Designing a Minibinder for a Nudix Hydrolase Domain-Containing Protein

The target is a Nudix hydrolase domain-containing protein from Thermosyntropha lipolytica.

Target sequence: MLQEKRVVTCFLESGGEILILRRSEQVGSYQGKWAGVSGYIDDTADKQALVEIEEETGLCGEDLRLIKRGKPLATEDEKLNVKWVVHPYLFHIKDRDKIKIDWEHKETKWIDPKEIDNYQTVPMLKETLARVYKS
Starting binder sequence: HLEEILEVIEKFVEIYEMIYENGLEEIEERVEEAGGDGKERKKIIEEVKKDMKRLAKKVYRVFQHELDDILPGAGKLANIYYNYFLRKVQ

Computed backbone of the complex, before any changes:
Amino acid sequence: MLQEKRVVTCFLESGGEILILRRSEQVGSYQGKWAGVSGYIDDTADKQALVEIEEETGLCGEDLRLIKRGKPLATEDEKLNVKWVVHPYLFHIKDRDKIKIDWEHKETKWIDPKEIDNYQTVPMLKETLARVYKS
Amino acid sequence: HLEEILEVIEKFVEIYEMIYENGLEEIEERVEEAGGDGKERKKIIEEVKKDMKRLAKKVYRVFQHELDDILPGAGKLANIYYNYFLRKVQ
């Protein structure tokens, strides 16, 4: 029986580009894969989205504008024995130079959303992005 | 379970140590760039400590989750290491 885990995945947008972050070897799953800002939901998805953005990038509420809250989607990973329930978000940020990478990530990139297929991502990242970003 | 738990503990202790050492290095670099201005030095130290605490809070939550995945309830051990880190940064 798969363990259900509720997470947020937040895409940060600036100048028509989105932020993707490469997971480090210190994370528990999908090491080396590209993802959005993400983390486990402790209380509500809305609160966790803001918490994760601050913790992973240093940006706080004044730096952010919510553009879209997407419909959650589920994806299963039998090797990890997990069913991910992903709550997607899109935020615009004013100043990409304020971002500070955290310990969970090796690097970051700003990409044209259309190029997401060029990256080895966590499962369903393209589909997750589609919930909040129109090409 | 014990060997798996010890491996996770070792991993996160190393992450805490990395956060602390990177913070000290950042303080040293930015204080050197600021010269002798005592007010600016204090501001730099406060900013870096705040950043270290931000990073440590995420470590604490991930640490809890990874321990609980191995053995439900083991995530409580993460609190000991988090509090030690906070005292060290103080």

Every structure, contact and effect on binding described here is a structure prediction model's reasonable guess, not a laboratory measurement.

Round 1. Problem: The best design so far is the starting binder, and the model cannot place it on the target with any confidence, so no contacts can be assigned to its residues. Two substitutions are made in helix 2: arginine 54 to asparagine and valine 62 to leucine. What do they do? Solution: Together they are predicted to impair binding, and the starting binder is kept. The new pose is no more trustworthy than the old. Asparagine gives up arginine's positive charge, which may matter, but no contacts are available to test that idea.

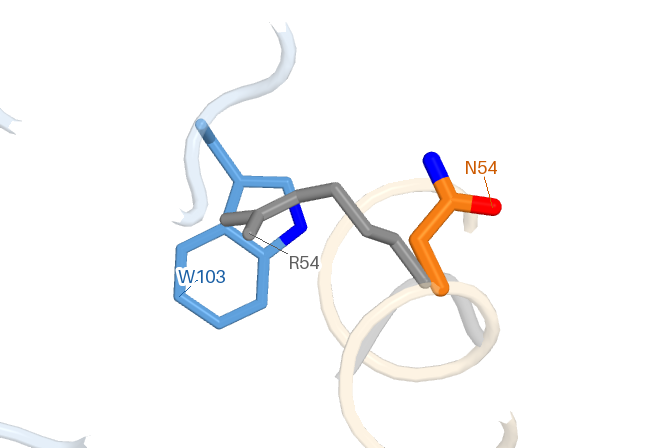
Arginine 54 to asparagine, with the old side chain in gray, the new one in orange and the target's Trp103 in blue; the old binder is laid onto the new pose. In every panel, a dashed line is a polar contact in that particular model; the description keeps to bonds found in a majority of the models.

Round 2. Problem: Still in helix 2 of the starting binder, take lysine 58 to aspartate and valine 62 to phenylalanine. Neither old residue has a dependable contact. Does binding gain or lose? Solution: The pair is predicted to impair binding, so neither substitution is carried forward. Position 58 has its charge reversed and position 62 gains bulk, but with the pose still uncertain, the contacts cannot say which change matters.

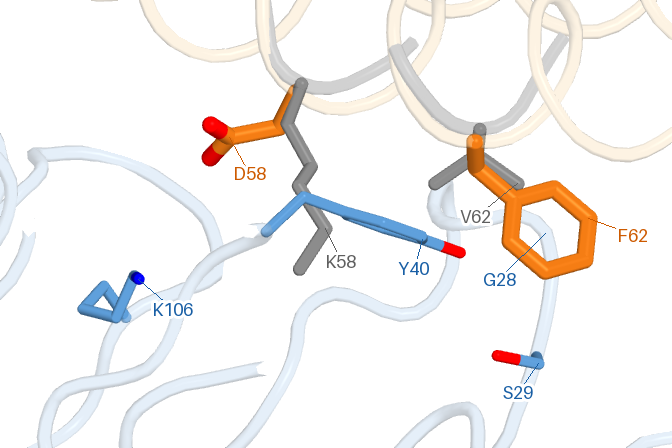
Lysine 58 to aspartate and valine 62 to phenylalanine near the target's Gly28, Ser29, Tyr40 and Lys106, with the old binder laid onto the new pose.

Round 3. Problem: Now one substitution falls in each helix: lysine 11 to histidine in helix 1 and valine 59 to histidine in helix 2. The contacts of both old residues remain unknown. How does the double histidine version fare? Solution: It is predicted to impair binding, and the starting binder stays. One possibility is that histidine is too large or too polar at position 59, but the two substitutions are not separated and the model offers no reliable contacts.

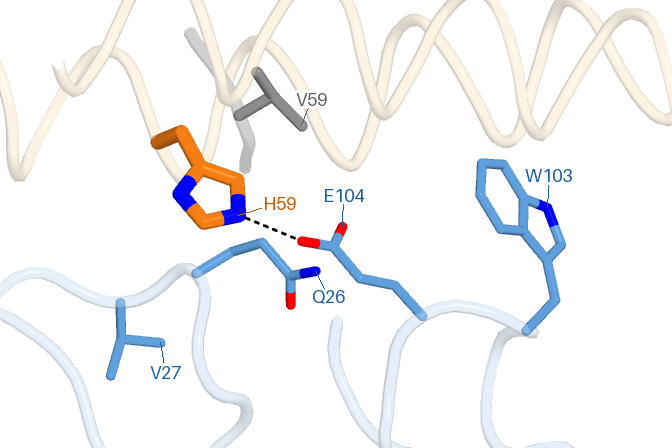
Valine 59 to histidine, with the target's Gln26, Val27, Trp103 and Glu104.

Round 4. Problem: Lysine 11 in helix 1 becomes glutamate, and histidine 65 in helix 2 becomes arginine. Again, no contact is known for either original residue. What follows from moving a positive charge out of one helix and adding one to the other? Solution: Binding is predicted to be impaired, and both substitutions are dropped. The altered charges are a plausible cause, though without a settled pose the contacts leave the result unexplained.

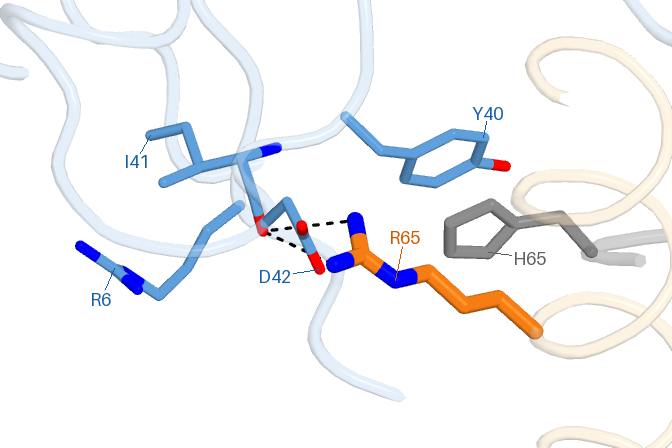
Histidine 65 to arginine, with the target's Arg6, Tyr40, Ile41 and Asp42.

Round 5. Problem: A single substitution this time: glutamate 66 to arginine, in helix 2. The partner of Glu66, if it has one, is not yet known. Can the charge at this position be reversed? Solution: The model expects the reversal to impair binding, so Glu66 stays. Because the substitution stands alone, the loss belongs to it, and the change of charge is the natural suspect, although no trusted contact confirms it.

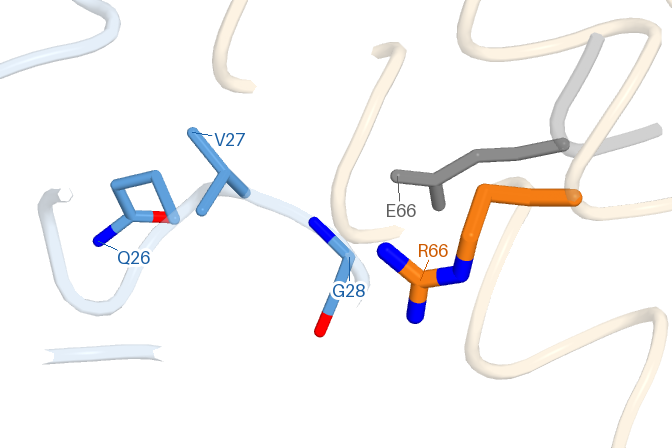
Glutamate 66 to arginine, with the target's Gln26, Val27 and Gly28.

Round 6. Problem: Phenylalanine 12 to tyrosine adds a hydroxyl group in helix 1, while aspartate 51 to methionine swaps a charge for a greasy side chain in helix 2. The old contacts are undefined. What is the combined effect? Solution: The combination is predicted to impair binding, and the starting binder remains in place. Losing the negative charge at position 51 could be responsible, but the contacts cannot show it.

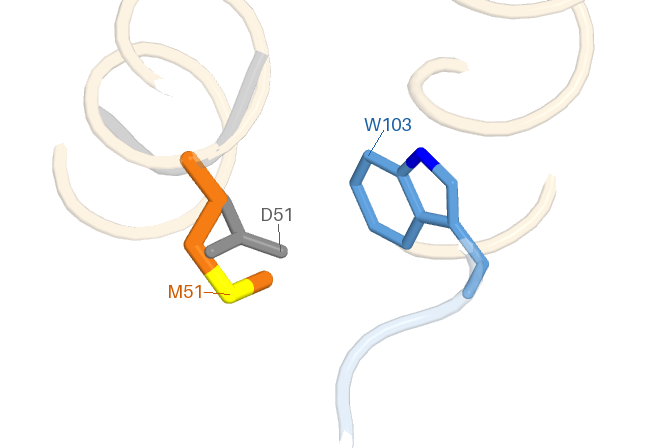
Aspartate 51 to methionine near the target's Trp103, with the old binder laid onto the new pose.

Round 7. Problem: Two more helix 2 positions change: lysine 57 to arginine, which keeps the positive charge, and valine 59 to alanine, which trims the side chain. Neither old residue has an assigned contact. Do such modest substitutions matter? Solution: Together they are predicted to improve binding greatly, and both are carried forward. The model now settles on a confident pose. In it, Arg57 forms salt bridges with the target's Glu54 and Glu55, and Ala59 rests against the target's Trp103. Opposite charges probably help at position 57, but the round does not divide the credit.

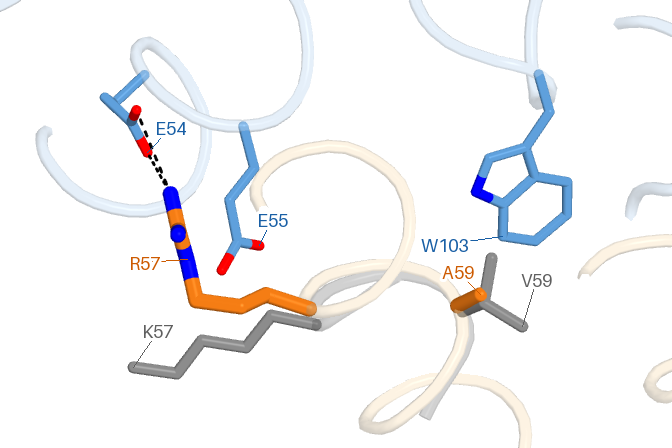
Lysine 57 to arginine and valine 59 to alanine, with the target's Glu54, Glu55 and Trp103.

Round 8. Problem: In the best design so far, Glu66 only grazes the target's Gly28, while Asp69, also in helix 2, forms a salt bridge with the target's Lys5. What happens with glutamate 66 to methionine and aspartate 69 to proline? Solution: The pair is predicted to impair binding and is set aside. Neither new residue keeps a lasting contact with the target. The lost charge pairing with Lys5 is a likely contributor, since proline carries no charge to replace it.

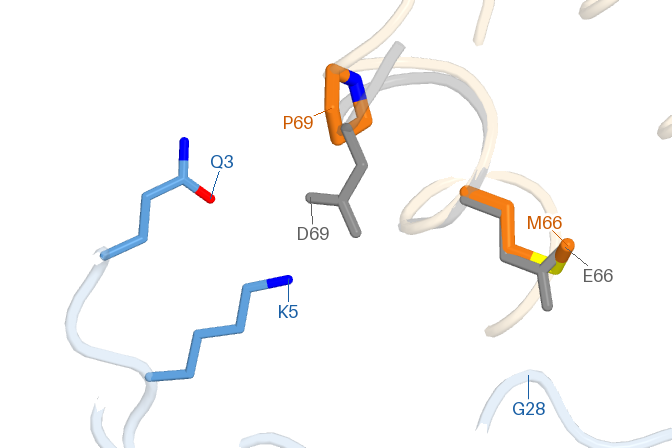
Aspartate 69 to proline and glutamate 66 to methionine, with the target's Gln3, Lys5 and Gly28.

Round 9. Problem: Arginine 57 to phenylalanine puts an aromatic ring where a charged group pairs with the target's Glu54 and Glu55. Glutamate 66 to aspartate shortens a side chain that lightly meets Gly28. Can the ring make up for the charge? Solution: The double substitution is predicted to impair binding severely, and neither part is kept. Phe57 lies against Glu55 but cannot form a salt bridge, which probably explains much of the loss. Asp66 touches nothing steadily, and the binder's Arg54 loses its contact with Glu54. Ile15 gains one with the target's Gln26, evidently not enough to compensate.

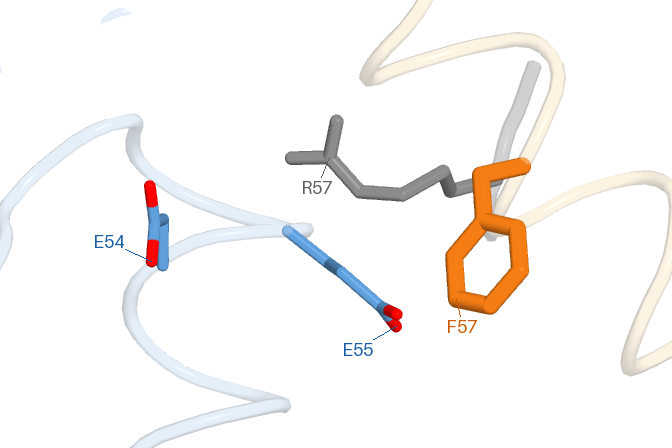
Arginine 57 to phenylalanine, with the target's Glu54 and Glu55.

Round 10. Problem: Asp51 lies against the target's Lys100 and forms a salt bridge with it; Arg57 holds Glu54 and Glu55. The substitutions are aspartate 51 to tyrosine and arginine 57 to histidine. Does the interface tolerate both? Solution: Binding is predicted to be strongly impaired, and the best design so far is unchanged. The model no longer finds a pose it trusts, so new contacts cannot be read. Weakening two charge pairings at once is a reasonable explanation, with the shares unknown.

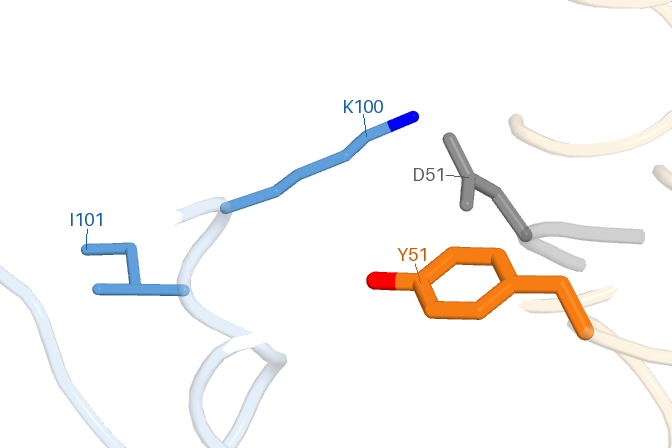
Aspartate 51 to tyrosine, with the target's Lys100 and Ile101.

Round 11. Problem: Leu55, in helix 2, packs against the target's Asp102, and its backbone hydrogen-bonds to the target's Trp103. What does leucine 55 to tyrosine do? Solution: It is predicted to improve binding, and Tyr55 is carried forward. The residue keeps both contacts, while in helix 1 Ile15 now meets Gln26 and Ile19 meets Trp103. Tyrosine's larger, partly polar side chain may suit the spot beside Asp102 better, though the listed contacts only hint at why.

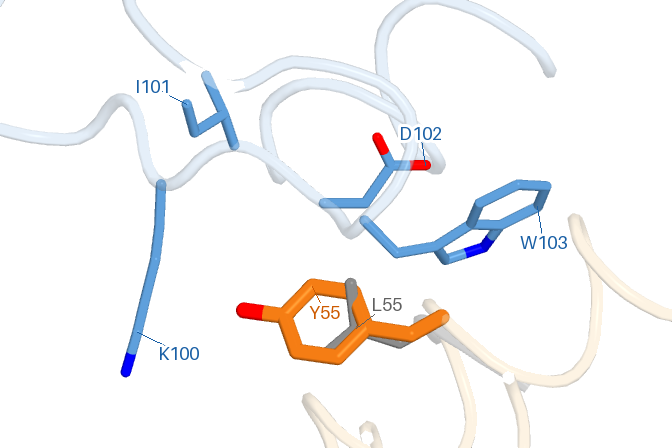
Leucine 55 to tyrosine, with the target's Lys100, Ile101, Asp102 and Trp103.

Round 12. Problem: Arg57 still bridges to Glu54 and Glu55. Arginine 57 to tyrosine is now made alone. Is a large, polar aromatic an adequate substitute? Solution: No: the substitution is predicted to impair binding severely, and Arg57 stays. Tyr57 merely brushes Glu55. Nearby, Arg54 loses its packing on Glu54 and Gly58, and Lys58 its packing on Glu52. With nothing else changed, the loss is tied to this position, most likely to the missing positive charge.

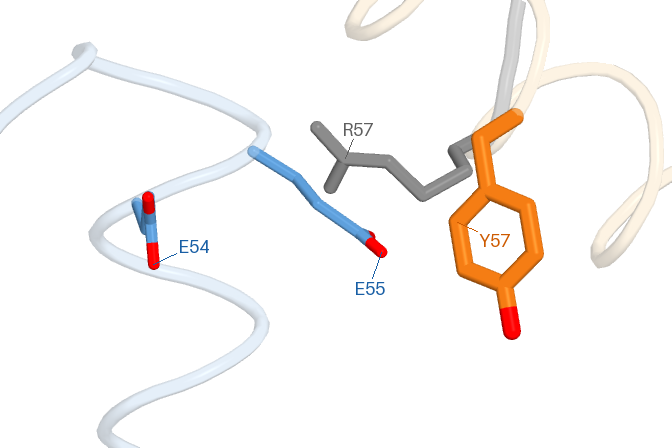
Arginine 57 to tyrosine, with the target's Glu54 and Glu55.

Round 13. Problem: In helix 1, the side chain of Lys11 hydrogen-bonds to the backbone of the target's Gln26, while Arg30 sits uncomfortably near Lys100, another positive charge. What do lysine 11 to asparagine and arginine 30 to lysine change? Solution: Binding is predicted to stay about the same, and neither substitution is adopted. Asn11 has only a slight contact with Gln26, and Lys30 keeps the like charges close. The hydrogen bond at position 11 may be worth little, unless the two effects cancel.

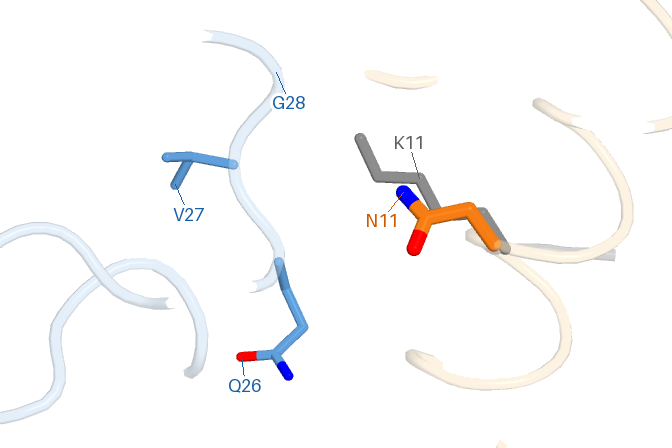
Lysine 11 to asparagine, with the target's Gln26, Val27 and Gly28.

Round 14. Problem: Asp68, in helix 2, has no steady contact with the target. Does aspartate 68 to histidine make a difference? Solution: Hardly any: predicted binding is essentially unchanged, and Asp68 is retained. His68 finds no steady contact either, which fits a position that plays little part in the interface.

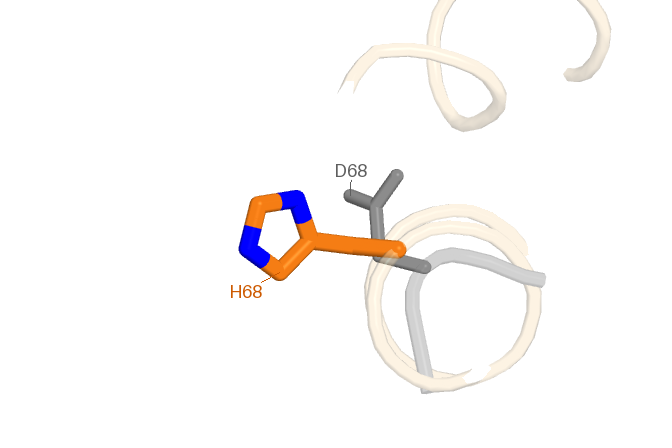
Aspartate 68 to histidine, a position with no target residue close enough to be drawn.

Round 15. Problem: Ile15, in helix 1, packs against the target's Gln26 and Trp103, and Arg57 keeps its salt bridges. The substitutions are isoleucine 15 to arginine and arginine 57 to alanine. Where does that leave the design? Solution: It is predicted to bind far less well, and both substitutions are rejected. Arg15 still packs on Gln26 and Trp103 and even adds hydrogen bonds to Gln26. But Ala57 only skims Glu55, Met18 and Ile19 lose Trp103, and Arg54 loses Glu54. The uncharged alanine is a likely culprit, though Arg15 may share the blame.

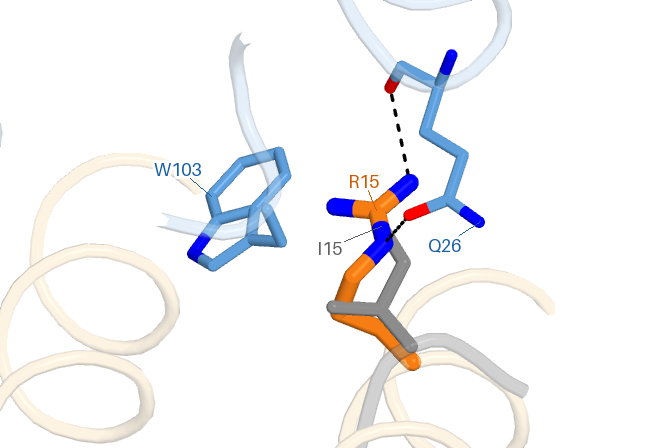
Isoleucine 15 to arginine, with the target's Gln26 and Trp103.

Round 16. Problem: Lys11 hydrogen-bonds through its side chain to the backbone of Gln26, while Lys42, in helix 2, has no steady contact. What comes of lysine 11 to histidine and lysine 42 to alanine? Solution: The pair is predicted to improve binding, and both are carried forward. His11 keeps the hydrogen bond and also packs on Gln26, perhaps because its ring offers a flat surface. Ala42 touches nothing steadily, so the contacts point to position 11, without proving it.

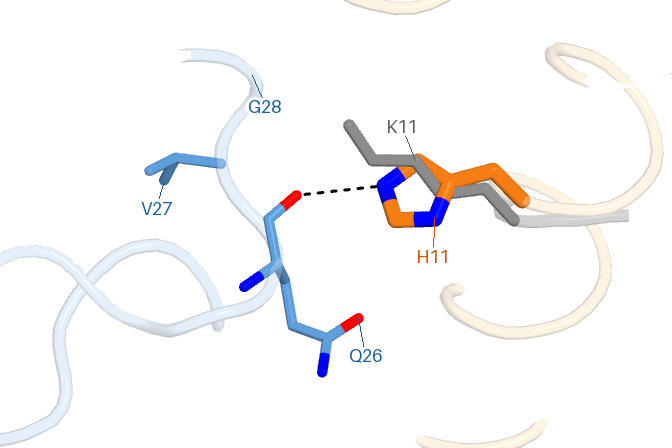
Lysine 11 to histidine, with the target's Gln26, Val27 and Gly28.

The best design overall is the one from round 16. It carries histidine 11, alanine 42, tyrosine 55, arginine 57 and alanine 59, and is predicted to bind far better than the starting binder, with a confident modelled interface.

Final binder sequence: HLEEILEVIEHFVEIYEMIYENGLEEIEERVEEAGGDGKERAKIIEEVKKDMKRYARKAYRVFQHELDDILPGAGKLANIYYNYFLRKVQ

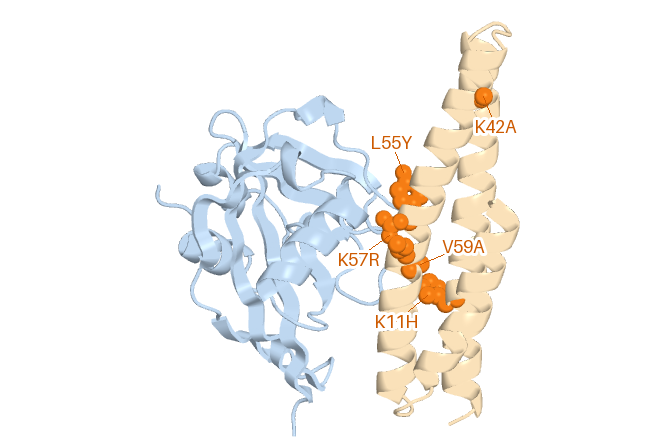
The whole final complex, with the target in pale blue, the binder in pale orange and the side chains that differ from the start as orange spheres.

What this target wants from a binder

The predictions favor positive side chains in helix 2 facing the target's acidic stretch, Glu52 to Glu56. Arg54, Arg57, Lys58 and Arg61 all meet it in the final model. Position 57 has the clearest support: tyrosine alone is predicted to be very costly, and phenylalanine, histidine and alanine each appear in a pair that fares just as badly. Arginine is the choice to keep.

The target's Lys100 and Lys5 call for negative partners, supplied by Glu26 and Asp51 for the first and Asp69 for the second. Replacing Asp51 or Asp69 only ever appears in losing pairs, so that evidence is suggestive. Arg30, near Lys100, is a remaining flaw; lysine there does not remove the like charge, and a neutral or acidic residue is untried.

Trp103 favors a greasy surface from Ile15, Met18 and Ile19, with small Ala59 beside them. Tyrosine suits position 55, next to Asp102. Histidine at position 11 looks promising against Gln26, although it improves the design only alongside alanine 42 and fails in an earlier pair with histidine 59.

What to avoid, then, is trading a paired charge for an uncharged ring or a small greasy side chain, and counting on a new contact to repay the loss of established ones.